# Nanobody variants against an MmcQ-like protein

The target is an MmcQ-like protein from Alphaproteobacteria; the sequence used may be only one domain of it. The binder is a nanobody. All structures and binding outcomes on this page are computed, and none has been measured.

Target sequence: MPEAKEDYPFGPDVQVFKIKDKLFAILTKRQGTHRINLKCHPEEALILREIFKDVIPGYHMNKMHWNTVILNNSIPDEEIKRMIDRSYCLVVKKLKKKIREVLEIKHGHKKVFNSFSSPWV

Starting nanobody: QVQLVESGGGSVQAGGSLRLSCAASGSVSNIIFFGWFRQAPGKEREGVAALIPRLGSTYYANSVKGRFTVSLDNAKNTVYLQMNSLKPEDTALYYCAAARAKAGEILKPESYDYWGQGTQVTVSA

Backbone model:
């Protein structure tokens, strides 16, 4: 992800991912299992929770806009990658126009806006 | 209940293409996802591809990525599996499956409630 930055504000078991200081992913380790909190379109979030047992309302996050995904190999890797990409794009979409334009110039439209054509962004 | 009927199987040479069809009938409005599975003689049934209509998303086993495409025609309630660049290793009885409940693992047969009778695909060297 272009200009994504990671941080460990709560020790090694909690890894935070940001774009321009805006959170788009939190990776945690609980009871030997990794979990990732991702921003999600509210309608898609409800659908994903209905389909996948390992997608649940965001832990310690706004449950309308965030999911927690339990990473125990039950969800296809391609879906995990799509969820991460969509979370990134949702956050980038809310950045100020000038900041989005700088990101596009530096990294290219395709890399920054890969998921923007999705109905879920 | 839901009935699934596969068709389109046959024999082709390696490198060839086939399109399988799966016509769904009955209480189809309750189906959450569809899957294609295959079983070669002496082997366990394995997941090939899956589709979630409400998300429009598709999933593939690593062995078929880039060669197979799953799709749905909502008007006909028919799921397709387009198989390109076929290999002898793709020879198997192919099954269509449907699920009404949450999946633990979408490419695992245990996640599916309804099954077709199967259609044979044979790929010769």
């Amino acid at each position: 992800m272009p200009e994504a930055k990671e941080d460990y504000p709560f020790g090694p078991d909690v890894q935070v991912f940001k774009i321009k200081d805006k959170l788009f992913a939190i990776l945690t380790k609980r009871q030997g299992t990794h979990r990732i909190n991702l921003k999600c379109h509210p309608e898609e979030a409800l659908i994903l929770r209905e389909i996948f047992k390992d997608v649940i309302p965001g832990y310690h996050m706004n449950k309308m806009h965030w999911n927690t995904v339990i990473l125990n190999n039950s969800i296809p890797d391609e879906e995990i990658k799509r969820m991460i990409d969509r979370s990134y794009c949702l956050v980038v979409k809310k950045l100020k126009k000038k900041i989005r334009e700088v990101l596009e110039i530096k990294h290219g439209h395709k890399k920054v806006f890969n998921s923007f054509s999705s109905p879920w962004v | 209940q839901v009935q699934l009927v596969e068709s389109g199987g046959g024999s082709v040479q390696a490198g060839g293409s086939l399109r399988l069809s799966c016509a769904a009938s009955g209480s189809v409005s309750n189906i959450i996802f569809f899957g294609w599975f295959r079983q070669a003689p002496g082997k366990e049934r394995e997941g090939v591809a899956a589709l979630i209509p409400r998300l429009g998303s598709t999933y593939y086993a690593n062995s078929v990525k880039g060669r197979f495409t799953v799709s749905l025609d909502n008007a006909k309630n028919t799921v397709y599996l387009q198989m390109n660049s076929l290999k002898p290793e793709d020879t198997a009885l192919y099954y269509c499956a449907a699920a009404r409940a949450k999946a633990g693992e979408i490419l695992k047969p245990e996640s599916y409630d309804y099954w077709g009778q199967g259609t044979q695909v044979t790929v010769s060297a």

Numbering is sequential along each chain, not an antibody scheme.

## The site and the starting interface

The target's site combines a greasy helical strip (I47, L48, I51) with nearby F52, P76 and W120, and charged helix residues: E44, E50, E78, E79, R82 and R86. In the starting model, binder residues I32, I52 and L55 cover the greasy strip. Binder R54 forms a salt bridge with target E50, and K65 forms one with E78. Binder Y59 sits on P76 and E79 and hydrogen-bonds to E79. In CDR3, K102 reaches the backbone of R49, A103 pairs backbone to backbone with I51, and I106 covers P76.

## F33V/S57Y/E105N

F33 (CDR1) has no steady target contact, S57 (CDR2) only grazes E79 and R82, and E105 (CDR3) rests on S74. What F33V/S57Y/E105N produces, where the target is concerned, is much tighter predicted binding, so this variant becomes the baseline. Y57 now hydrogen-bonds to E44 and R86 and lies against E79 and R82. N105 keeps the S74 contact, and V33 still has no steady one. The new tyrosine contacts probably help, but the mutations come together and their shares can't be separated.

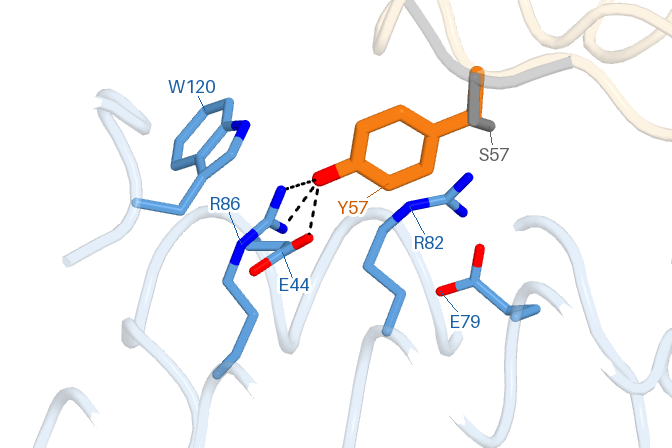
S57Y, with the old side chain in gray, the new one in orange and target residues E44, E79, R82, R86 and W120 in blue. Throughout, dashed lines are the polar contacts of just the one model drawn; the text goes by what most predictions agree on, which may be fewer bonds.

## A103V

A103, in CDR3, pairs through its backbone with I51 and K53 of the target. The way I see it, A103V is a predicted gain for binding, and it is carried forward as the new baseline. V103 keeps the backbone pairing and adds side-chain contact with I51 and F52. The likely reason is the larger nonpolar side chain meeting a nonpolar surface.

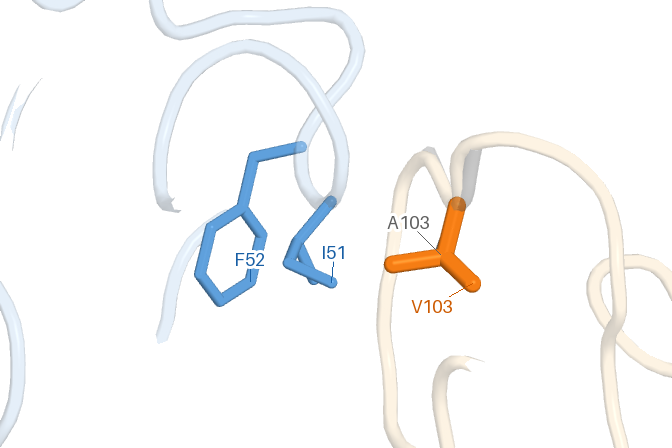
A103V beside target residues I51 and F52.

## Y59G

Y59, in CDR2, touches P76, E78 and E79 and hydrogen-bonds to E79. The Y59G mutant should, by prediction, bind the target far less avidly than the baseline, which stays in place. G59 makes no steady contact. A new backbone hydrogen bond from T58 to R82 evidently doesn't compensate. Glycine has no side chain to replace the lost contacts, which probably explains the drop.

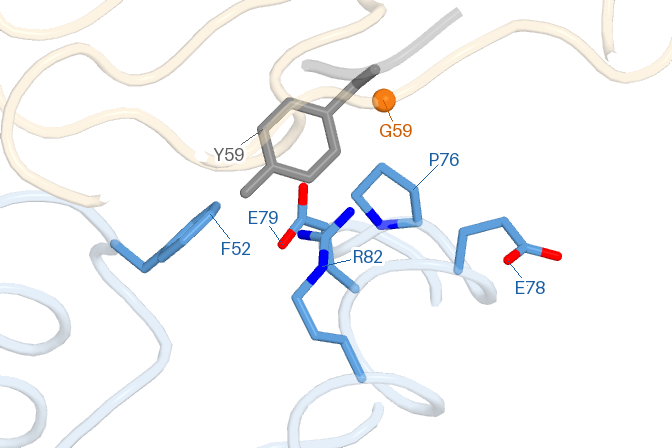
Y59G, with target residues F52, P76, E78, E79 and R82.

## V33A/A101G/V103A

V33 only brushes I51, and A101 touches nothing steadily. V103 pairs with I51 and K53 through its backbone and covers I51 and F52 with its side chain. With V33A/A101G/V103A, the binder is expected to bind less tightly, and the baseline is kept. A103 retains the backbone pairing but loses the side-chain contacts. Since A103V alone is a predicted gain, its reversal likely accounts for at least part of the loss.

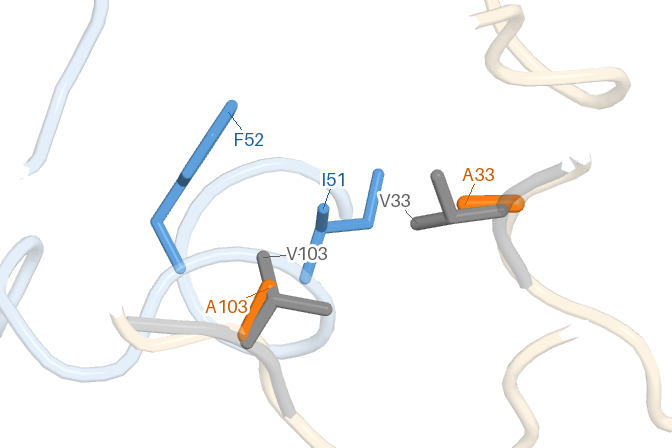
V33A and V103A near target residues I51 and F52.

## I32V/Y57I/Y59W

I32 covers I51; Y57 hydrogen-bonds to E44 and R86 and lies on E79, R82 and R86; Y59 contacts P76, E78 and E79, with a hydrogen bond to E79. What I32V/Y57I/Y59W produces, where the target is concerned, is much weaker predicted binding, so the baseline is unchanged. V32 still meets I51, but I57 reaches only E79 and W59 only P76. Isoleucine can't form side-chain hydrogen bonds, a probable part of the cost, though the mutations aren't separated here.

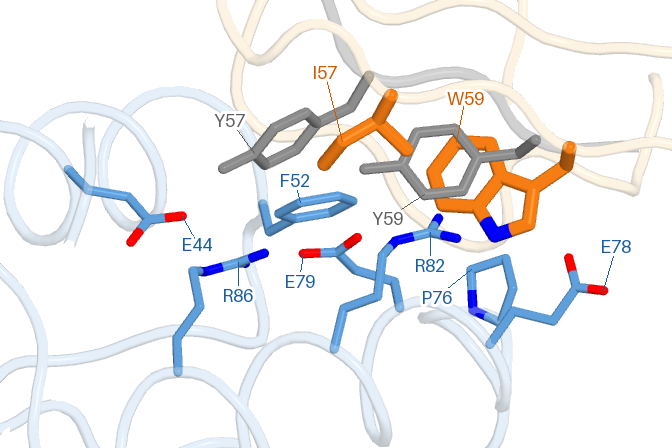
Y57I and Y59W, with target residues E44, F52, P76, E78, E79, R82 and R86.

## Y59W/K102F/V103D

Besides Y59's contacts with P76, E78 and E79, this variant alters K102, which hydrogen-bonds to the backbone of R49 and touches E50, I51 and K53, and V103, which sits on I51 and F52. The way I see it, Y59W/K102F/V103D is a large predicted loss for binding; the baseline stands. The model gives no trustworthy placement for the variant, so its new contacts can't be read and the loss can't be assigned to one mutation.

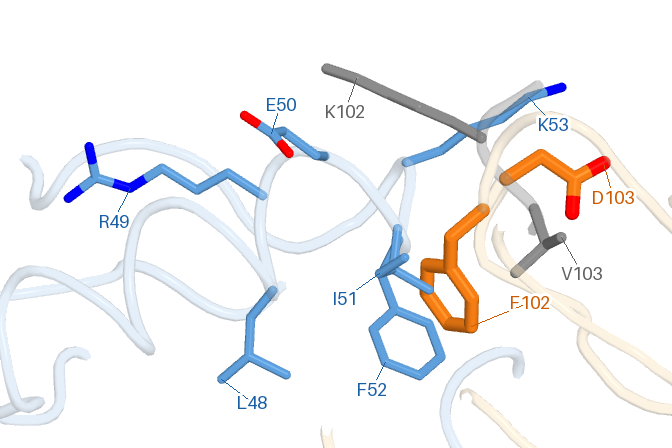
K102F and V103D, laid onto the earlier design's pose, with target residues L48, R49, E50, I51, F52 and K53.

## L55F

L55, in CDR2, nestles against I47, L48 and W120. The L55F mutant should, according to the model, bind the target less avidly than the baseline, which is retained. F55 keeps those neighbors and also touches E44 and I51. The contacts therefore don't explain the loss: a larger side chain with more neighbors isn't automatically better here.

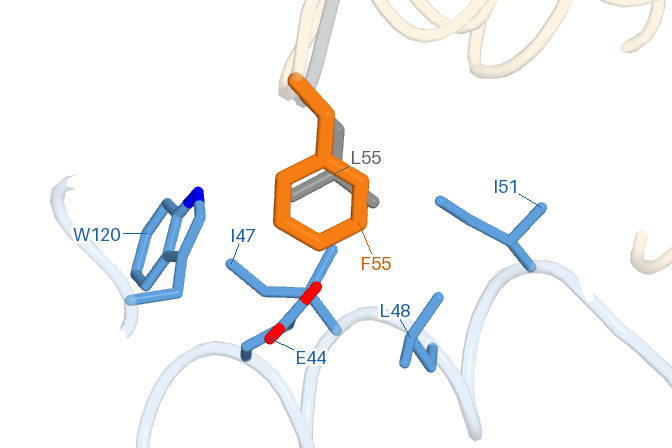
L55F among target residues E44, I47, L48, I51 and W120.

## Y59H

Y59 again starts from contacts with P76, E78 and E79 and a hydrogen bond to E79. With Y59H, the binder is expected to bind less tightly, and the baseline carries on. H59 keeps the hydrogen bond and its contact with P76 and E79, but no longer touches E78. Histidine's smaller side chain offers less surface, which may be the reason.

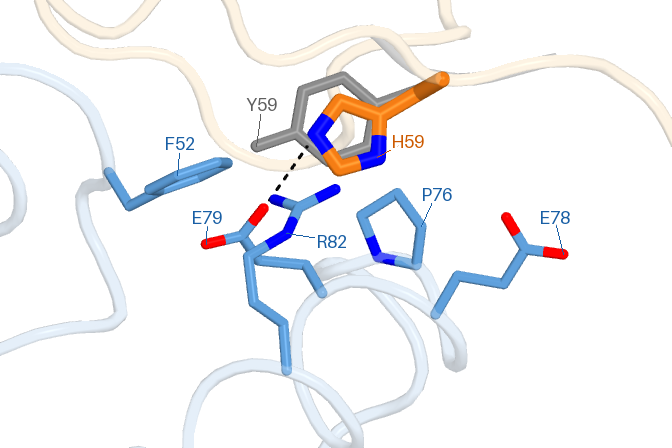
Y59H, with target residues F52, P76, E78, E79 and R82.

## I32R/G104N/I106L

I32 covers I51, G104 grazes F52, K53 and S74, and I106 sits on F52 and P76. What I32R/G104N/I106L produces, where the target is concerned, is much weaker predicted binding, and the baseline holds. Yet R32 gains a salt bridge with E50, N104 hydrogen-bonds to D54 and the backbone of K53, and L106 keeps its neighbors. V103 loses contact with I51, but the contacts as a whole don't account for so large a drop.

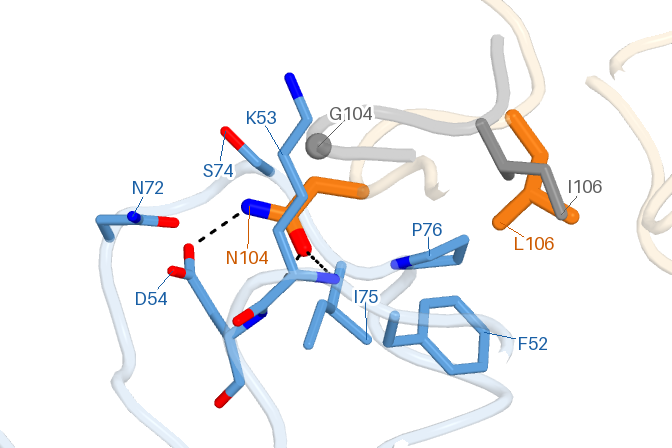
G104N and I106L, with target residues F52, K53, D54, N72, S74, I75 and P76.

## G104L

Taken alone, G104 makes only passing contact with F52, K53 and S74. The way I see it, G104L is a predicted non-event for binding, and the baseline isn't replaced. L104 rests on K53 and S74, while the N105 side chain gains a hydrogen bond to the backbone of S74. These additions bring no clear predicted benefit, and the contacts don't show why.

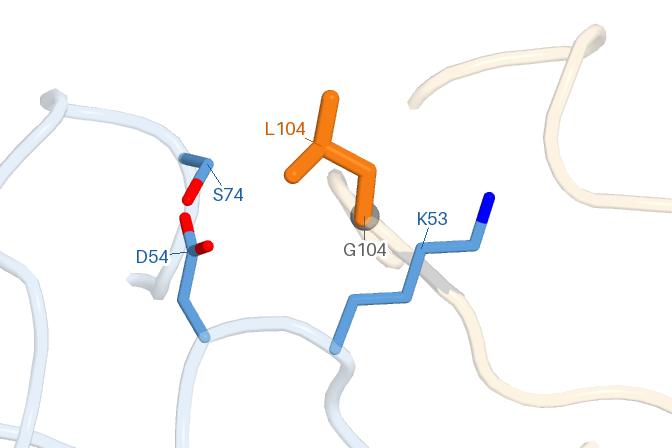
G104L near target residues K53, D54 and S74.

## I32T/R54Y/L55A

I32 covers I51, R54 touches I47 and forms the salt bridge with E50, and L55 sits on I47, L48 and W120. The I32T/R54Y/L55A mutant should bind the target far less avidly than the baseline, by prediction, and isn't carried forward. No reliable placement emerges for the new side chains. Tyrosine lacks arginine's positive charge, so losing the salt bridge is a plausible contributor, but the mutations can't be ranked.

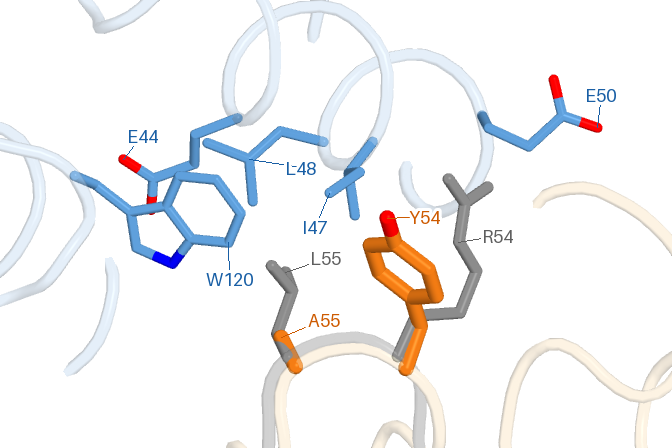
R54Y and L55A, with target residues E44, I47, L48, E50 and W120.

## Y59W

Here the tyrosine that contacts P76, E78 and E79 is replaced on its own. With Y59W, the binder is expected to bind less tightly, so the baseline remains. W59 touches F52, P76 and E79 but loses the hydrogen bond to E79 and the contact with E78. Greater aromatic bulk apparently doesn't make up for the lost polar contact.

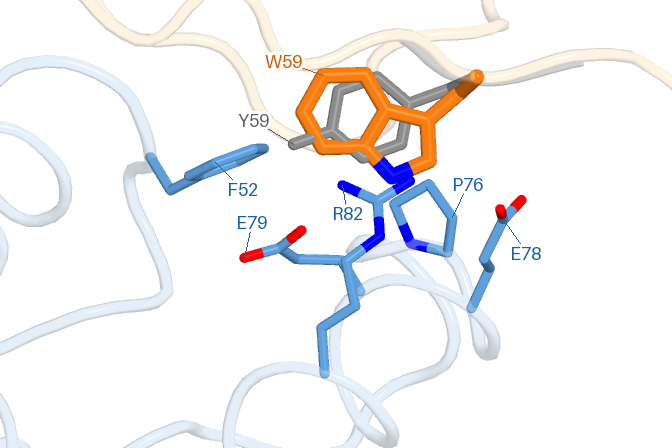
Y59W, with target residues F52, P76, E78, E79 and R82.

## Y57K/T58S/N105R

Y57 hydrogen-bonds to E44 and R86 and lies on E79, R82 and R86; T58 grazes E78 and R82; N105 rests on S74. What Y57K/T58S/N105R produces, where the target is concerned, is much weaker predicted binding, leaving the baseline as it was. K57 sits close to R82 and R86, S58 has no steady contact, and R105 touches N73 and S74. Repulsion between K57 and the target's arginines is a likely contributor, though not an isolated one.

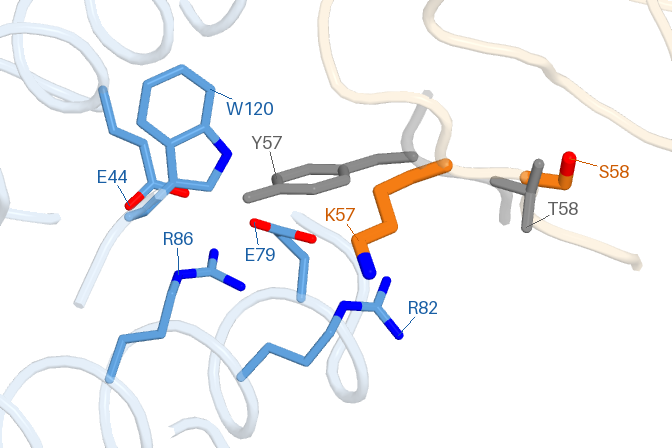
Y57K and T58S, with target residues E44, E79, R82, R86 and W120.

## T58D

T58, in CDR2, only skims E78 and R82. The way I see it, T58D is a predicted non-event for binding, and the baseline is kept. D58 still barely reaches R82, so the added negative charge probably has little to act on.

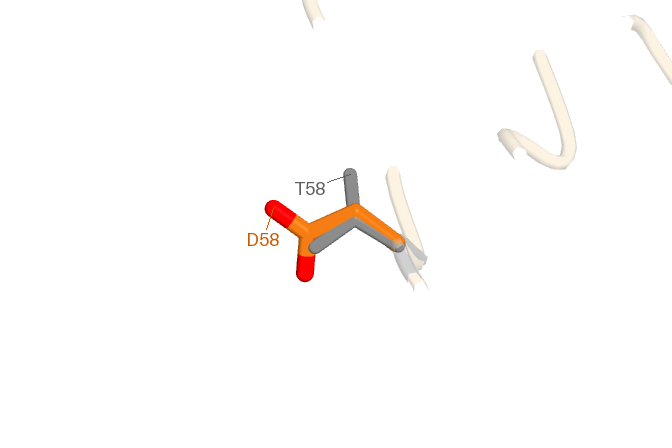
T58D, with no target residue close enough to be drawn.

## Y57F

Y57 hydrogen-bonds to E44 and R86 and lies on E79, R82 and R86. The Y57F mutant should bind the target less avidly than the baseline, the model suggests, so the baseline stays. F57 touches R82 and W120 but makes neither hydrogen bond. Phenylalanine lacks tyrosine's hydroxyl, which likely explains the loss.

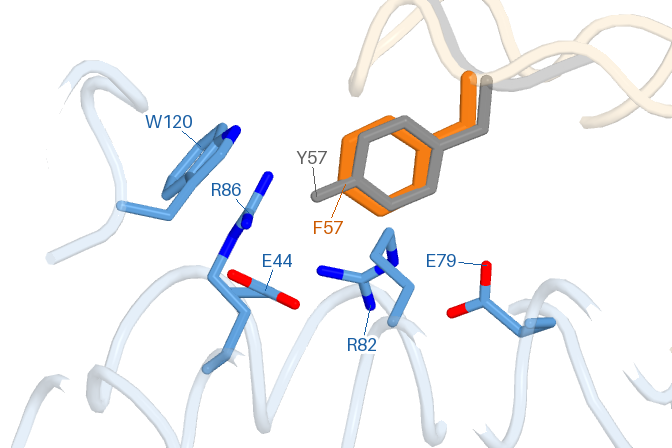
Y57F, with target residues E44, E79, R82, R86 and W120.

## The final design

The overall best is the start plus F33V/S57Y/E105N and A103V. It is predicted to bind far better than the starting nanobody, and its modelled interface is moderately confident.

Final nanobody: QVQLVESGGGSVQAGGSLRLSCAASGSVSNIIVFGWFRQAPGKEREGVAALIPRLGYTYYANSVKGRFTVSLDNAKNTVYLQMNSLKPEDTALYYCAAARAKVGNILKPESYDYWGQGTQVTVSA

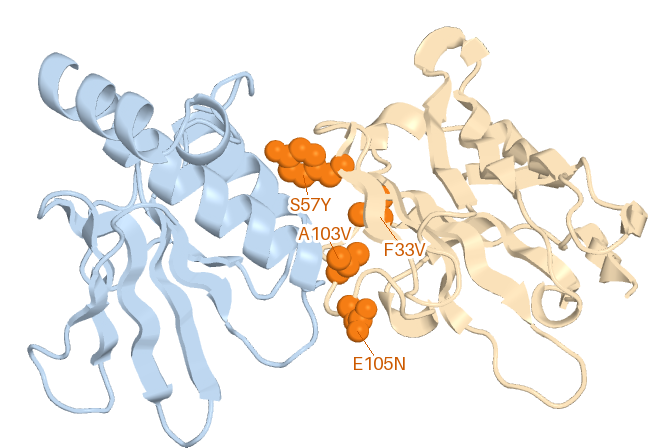
The whole final complex, target in pale blue and binder in pale orange, with side chains that differ from the start as orange spheres.

## What this target wants from a binder

The predictions favor tyrosine at binder positions 57 and 59. At 57, an aromatic ring with a hydroxyl suits the mix of E44, E79, R82 and R86; removing the hydroxyl costs binding, and a positive charge there is best avoided. At 59, glycine, histidine and tryptophan are each predicted to be worse, so neither the hydrogen bond to E79 nor bulk alone is enough.

Against I51 and F52, position 103 favors valine over alanine. Position 55 favors leucine over phenylalanine, beside I47, L48 and W120. I32, R54 and K102 also look worth keeping for their contacts with I51, E50 and the R49 backbone, but they change only in combinations, so that advice is tentative.

Positions 58 and 104 tolerate the single changes T58D and G104L, without gaining from them. The broader caution is that extra contacts, as with L55F, don't guarantee better predicted binding.